# Designing a minibinder against RsfS

The target is the ribosomal silencing factor RsfS from Gammaproteobacteria. Its binding site combines hydrophobic strand and helix surfaces with loops carrying several acidic residues.

Target sequence: MQSKTLREFIIDKLDDLKGDAIVAIDVQGKSDITDCMILCTGTSTRHVSALADNLIQESRLAGIRALGTEGQKLSDWVVIDFGEVIVHVMQEESRRVYELEALWSE

Starting 92-residue binder: RFLMLLIMVMAELKQDRKVAEVLKEKYGDKKPILQAFKKGDFEKILANVSVEEDAEKMAEKLIEELEKYFNVKLEEKTKEEIRKGVKRALSQ

Structure prediction before any mutation:
Amino acid sequence: MQSKTLREFIIDKLDDLKGDAIVAIDVQGKSDITDCMILCTGTSTRHVSALADNLIQESRLAGIRALGTEGQKLSDWVVIDFGEVIVHVMQEESRRVYELEALWSE
Amino acid sequence: RFLMLLIMVMAELKQDRKVAEVLKEKYGDKKPILQAFKKGDFEKILANVSVEEDAEKMAEKLIEELEKYFNVKLEEKTKEEIRKGVKRALSQ
Repeated sequence: MQSKTLREFIIDKLDDLKGDAIVAIDVQGKSDITDCMILCTGTSTRHVSALADNLIQESRLAGIRALGTEGQKLSDWVVIDFGEVIVHVMQEESRRVYELEALWSE
Repeated sequence: RFLMLLIMVMAELKQDRKVAEVLKEKYGDKKPILQAFKKGDFEKILANVSVEEDAEKMAEKLIEELEKYFNVKLEEKTKEEIRKGVKRALSQ
């Protein structure tokens, strides 16, 4: 699946469960880890967990296998690595602390 | 792979003024943390950090390897955030 199509799929699934402040960042040429990072805010650890779990399950059902997942136990920041896209689902506090958008933007 | 740990370390070092000055000297003014990442500096540092019995020991080793690799003394705020981040990462 092309990164554009995968990005759209991921955003749709995060939006389905009312993920907040969804941002896609094109990091091609800025990072060798991936082509795109998607950031999403959850209102609680339970909301973050639900967002991440739904995305993982829906992607699996669509034939898209995550390469790795980190952070699900605490669920204040969950990272889902799809290869060409890396997804960050974070509580608002974690999102403010790490300022990941600034790390990869100009 | 420690993707969360890697990204956390980059974010915290970006805010450390001492690291910023060292990396500017090494890589120039344009996004020196990102240049260090592209050169593989953080992967080399993390390769020298073995899993410890607990998060505090691993965090202290990581801080030591960062200071050694970049020849810098990290700010106390930076060290504290790294300790918190390592504890969080190992709790997963």

Initially, binder helix 1 lies against target residues including W77, V79, L100 and L103, while helix 5 reaches the target's G71–D76 loop. All structures and binding effects here, however believable, are computed rather than measured. Each round makes substitutions in the parent, the best design so far.

## Round 1: M4->P, K31->E, R88->Y

Q: What follows from M4->P, K31->E and R88->Y?

A: The variant ranks lower and has no reliable pose. In the parent, M4 hydrogen-bonds through backbone to target E70, K31 touches target E106, and R88 pairs with target D76. Proline may distort helix 1 and glutamate may repel E106, but neither effect is isolated.

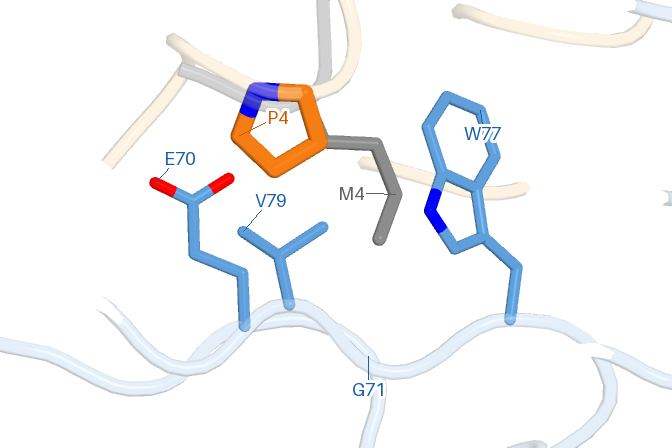
M4->P overlaid on the parent's pose, with the old side chain gray, the new orange, and target E70, W77 and V79 blue. These views use one predicted model apiece and draw its polar contacts as dashes; the text follows the consensus of the predictions, so the two can differ.

## Round 2: R1->E, K31->G, L34->K

Q: How do the loop substitutions R1->E, K31->G and L34->K fare?

A: Predicted binding is reduced, and placement is uncertain. The parent's R1 only grazes RsfS, but K31 hydrogen-bonds to target S105 and L34 rests on target W104. Lysine may replace that hydrophobic contact poorly.

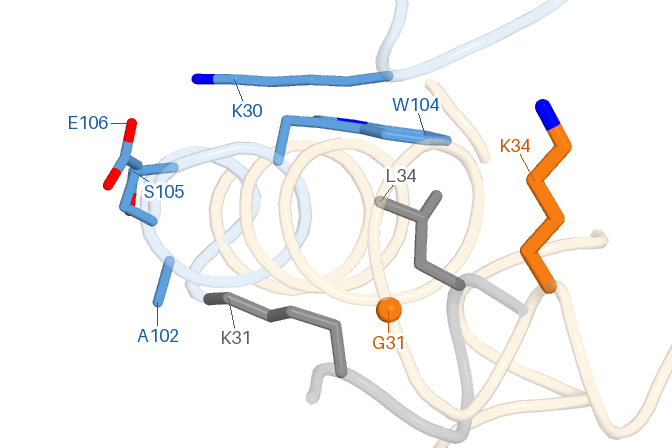
L34->K and K31->G on the parent's pose, near target W104, S105 and E106.

## Round 3: K31->T, R88->L, Q92->I

Q: What about K31->T, R88->L and Q92->I?

A: This design ranks lower, without a dependable pose. Leucine cannot reproduce R88's salt bridge, nor isoleucine Q92's hydrogen bonds to the target backbone at G71 and Q72, which may explain the decline.

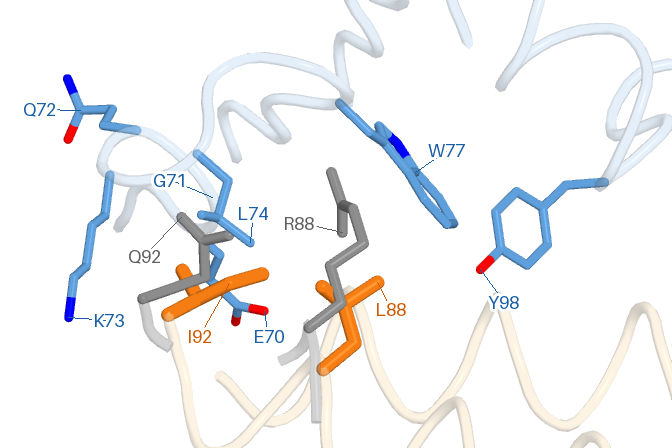
Q92->I and R88->L near target G71, Q72 and W77.

## Round 4: L3->Y, M10->W

Q: How does helix 1 respond to L3->Y and M10->W?

A: The pair ranks lower and cannot be placed confidently. The parent's L3 nestles against target I33, V79 and I86, and its M10 against target L103 and W104. Aromatic rings may be too bulky here.

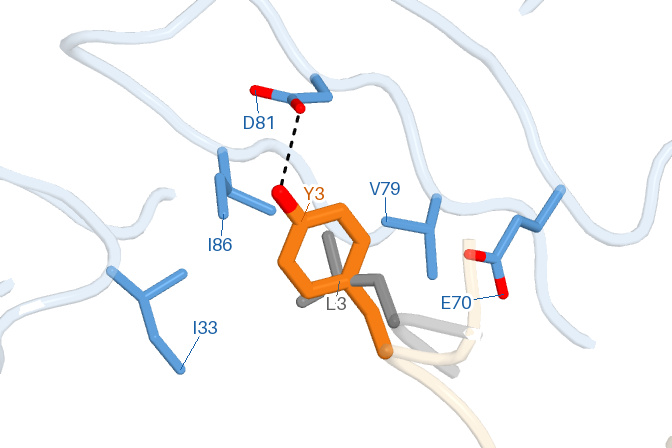
L3->Y near target I33, V79 and I86.

## Round 5: K30->S, G40->K, R88->Y

Q: What follows from K30->S, G40->K and R88->Y?

A: Predicted binding is improved, and all three carry forward. Y88 trades the salt bridge with target D76 for a hydrogen bond and packing. K40, in helix 3, adds a backbone hydrogen bond to target D32, while binder loop position 30 still makes no lasting contact. Round 1 also includes Y88, so the accompanying substitutions matter.

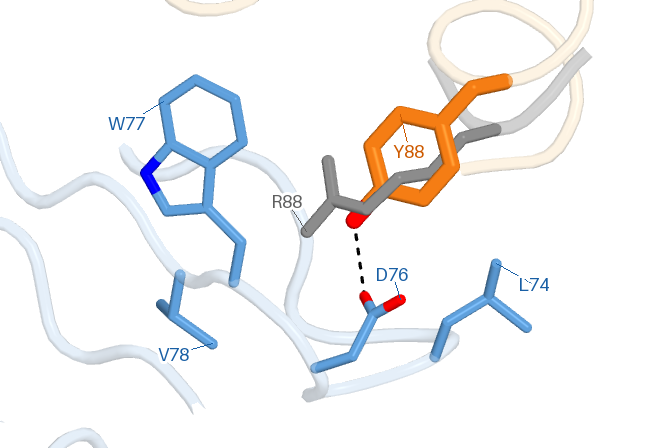
R88->Y beside target L74, D76 and W77.

## Round 6: F2->V, I7->Q, A11->S

Q: Where do F2->V, I7->Q and A11->S rank?

A: Far lower, with no trustworthy pose. The parent's I7 lies against target W77 and L100, a hydrophobic surface that probably disfavors glutamine. Changing F2, backbone-bonded to target E70, or A11, which skims target L103, may contribute.

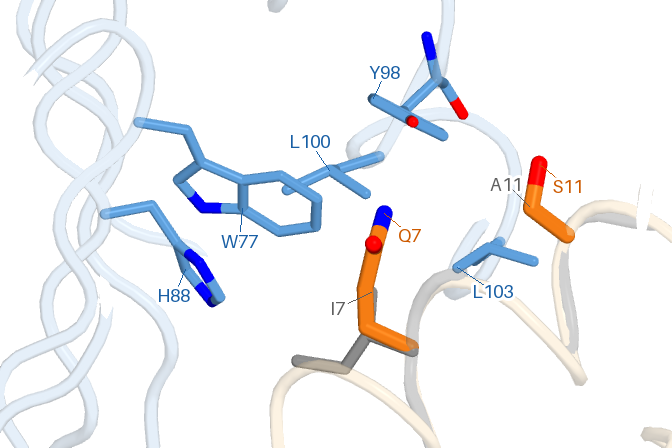
I7->Q and A11->S on the parent's pose, near target W77, L100 and L103.

## Round 7: M10->L, D29->N

Q: How do M10->L and D29->N fare?

A: They rank higher and are kept. Binder position 10 shifts from target I33 to L103, which binder L34 now also touches. Loop residue 29 forms no stable contact either way, so hydrophobic packing is the likelier explanation.

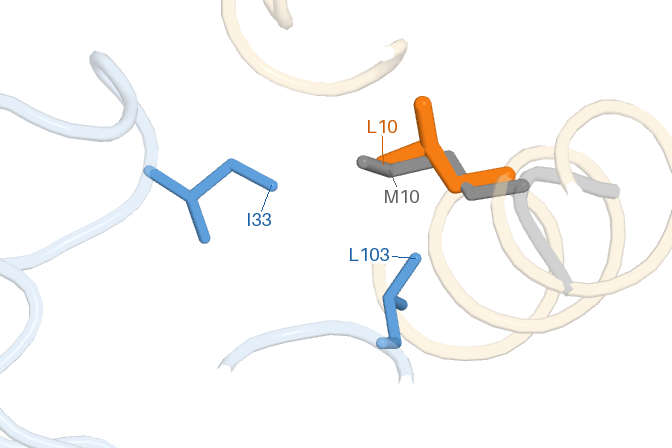
M10->L with target I33 and L103.

## Round 8: K40->G, E81->K

Q: What happens with K40->G and E81->K?

A: Predicted binding is reduced, so the parent stays. Target D32 loses its hydrogen bond with binder position 40 and its contact with binder K38, perhaps because glycine loosens helix 3. Position 81, in helix 5, remains unengaged.

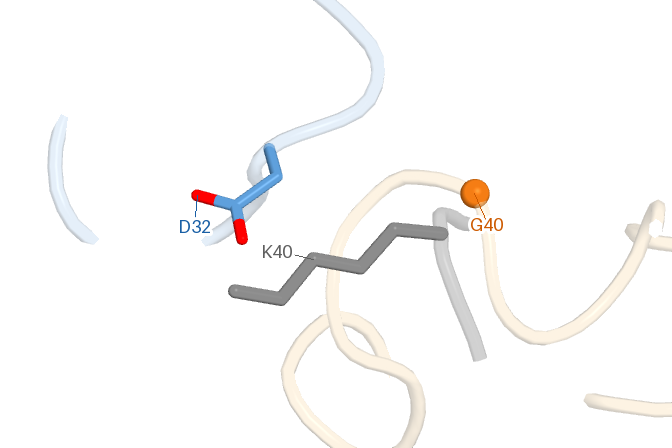
K40->G near target D32.

## Round 9: E12->Q, Q15->L, E81->K

Q: What about E12->Q, Q15->L and E81->K?

A: The variant ranks far higher and becomes the parent. Three largely idle positions engage: Q12 hydrogen-bonds to target Y98's backbone, L15 packs against target E99 and A102, and K81 bonds to target V97's backbone and forms a salt bridge with E99. Removing two negative charges near E99 plausibly helps. K81 lacks these contacts in round 8, suggesting that it depends on its surroundings.

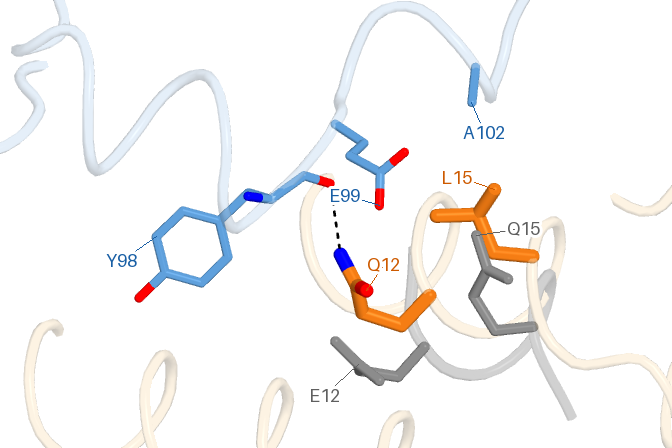
Q15->L and E12->Q beside target Y98, E99 and A102.

## Round 10: L3->K, A11->F, S91->Q

Q: What do L3->K, A11->F and S91->Q do?

A: Predicted binding is greatly reduced, and no convincing pose emerges. Lysine would bring charge to target V79 and I86, and phenylalanine may not fit where A11 meets target L100 and L103. The parent's S91 only brushes RsfS.

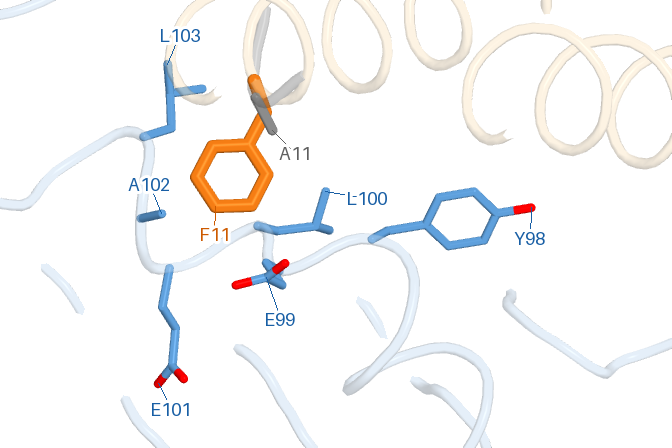
A11->F on the parent's pose, near target L100 and L103.

## Round 11: K39->R, K81->Y

Q: Where do K39->R and K81->Y rank?

A: They rank far lower. Y81 leans on target V97 but loses lysine's hydrogen bond there and the salt bridge to target E99. Binder position 39 grazes target D32 either way, making position 81 the likelier cause.

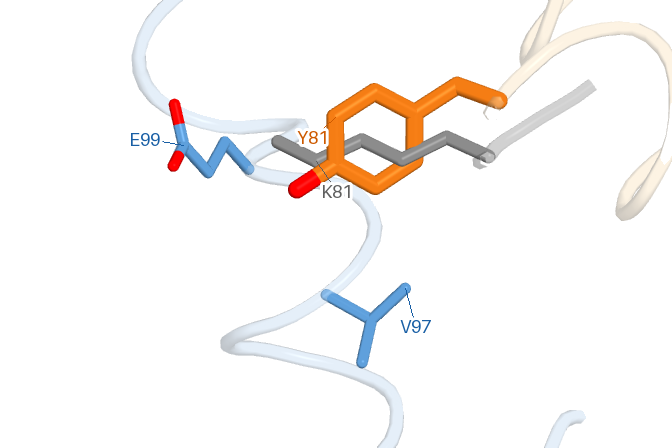
K81->Y beside target V97 and E99.

## Round 12: L10->M, L34->V

Q: How do L10->M and L34->V fare?

A: Predicted binding is essentially unchanged, and the parent stays. M10 keeps target L103 and adds I33, while V34 retains target S31, L103 and W104. These similar hydrophobic side chains apparently preserve the fit.

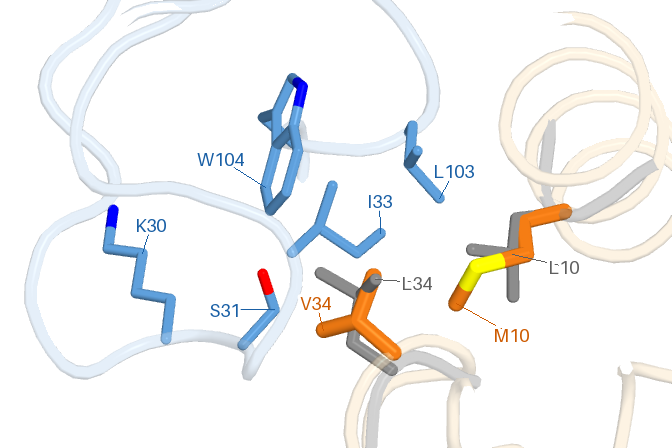
L34->V and L10->M near target I33, L103 and W104.

## Round 13: L34->I, G85->A

Q: What happens with L34->I and G85->A?

A: The design ranks far lower. I34 keeps target W104 but exchanges S31 and L103 for I33. In helix 5, A85 loses glycine's faint contact with target Y98. Binder I7 and L10 also lose partners, suggesting a wider shift that cannot be assigned to either substitution.

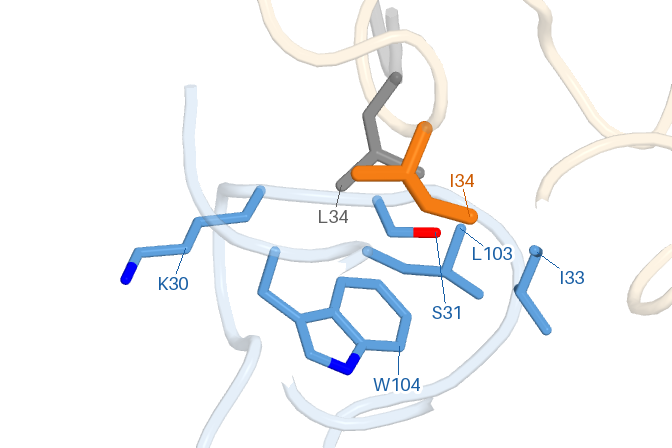
L34->I near target S31, I33, L103 and W104.

## Round 14: I33->M, Q92->L

Q: What do I33->M and Q92->L do in the binder's loops?

A: Predicted binding is sharply reduced. L92 still touches target G71 and L74 but loses glutamine's hydrogen bonds to the K73 and L74 backbone, probably the main cost. Binder position 33 loses only a glancing contact with target L103.

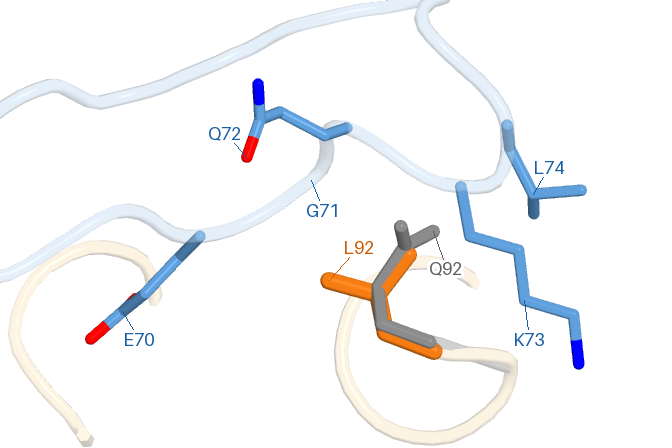
Q92->L beside target G71, K73 and L74.

## Round 15: F2->K, K14->H

Q: How do F2->K and K14->H compare with the parent?

A: They rank far lower. H14, in helix 1, keeps the hydrogen bond to target A102's backbone but loses that to S105, perhaps through shorter reach. Binder L15 also leaves A102, while position 2 remains peripheral.

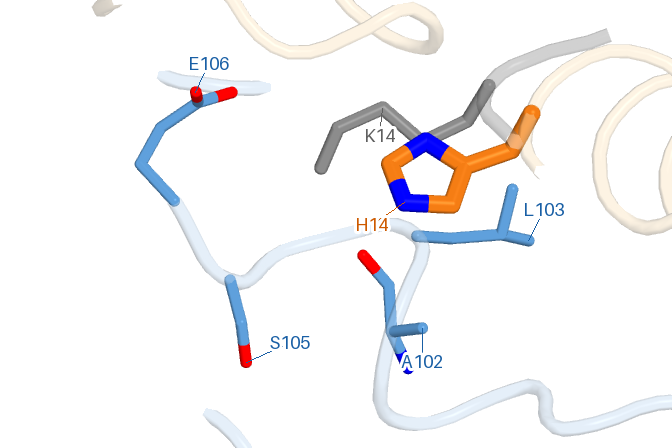
K14->H near target A102, L103 and S105.

## Round 16: L34->F, Y88->E, Q92->M

Q: What follows from L34->F, Y88->E and Q92->M?

A: Predicted binding is greatly reduced. F34 retains leucine's contacts, but E88, despite bonding to target Y98, gives up tyrosine's packing and puts negative charge beside target D76. M92 loses glutamine's hydrogen bonds. Repulsion and weaker anchoring probably both contribute.

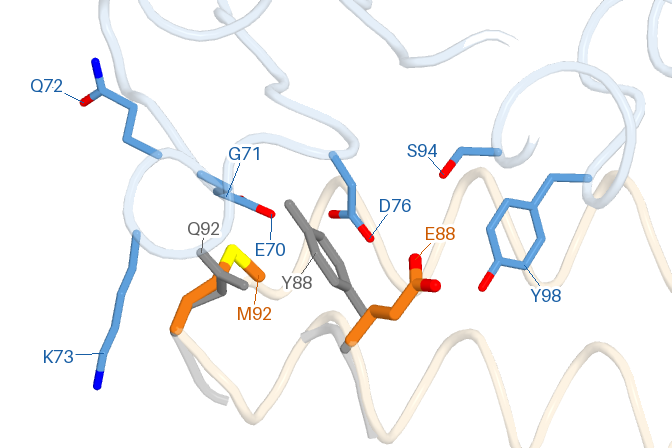
Y88->E and Q92->M near target G71, D76 and Y98.

## The overall best design

The round 9 design ranks far higher than the start, carrying M10->L, E12->Q, Q15->L, D29->N, K30->S, G40->K, E81->K and R88->Y.

Final sequence: RFLMLLIMVLAQLKLDRKVAEVLKEKYGNSKPILQAFKKKDFEKILANVSVEEDAEKMAEKLIEELEKYFNVKLEEKTKEKIRKGVKYALSQ

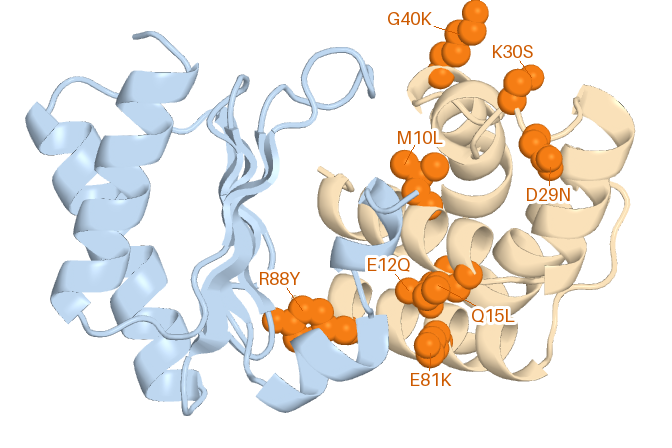
The final complex, with the target pale blue, the binder pale orange and substituted side chains as orange spheres.

## What RsfS wants from a binder

The predictions favor a hydrophobic face on helix 1, with L3, M4, I7, M8, L10 and a small A11 covering the target's strands, Y98, L100 and L103. Binder L15 extends this face to target A102, and L34 covers target W104.

Around that core, they favor polar anchors: binder Q12, K14 and Q92 bonding to target backbone, K81 pairing with target E99, and Y88 packing and hydrogen-bonding around target D76.

Because substitutions come in groups, individual preferences remain inferences. The predictions argue against proline in helix 1, polar or bulky replacements in its core, negative charge beside target D76, and nonpolar side chains at binder position 92.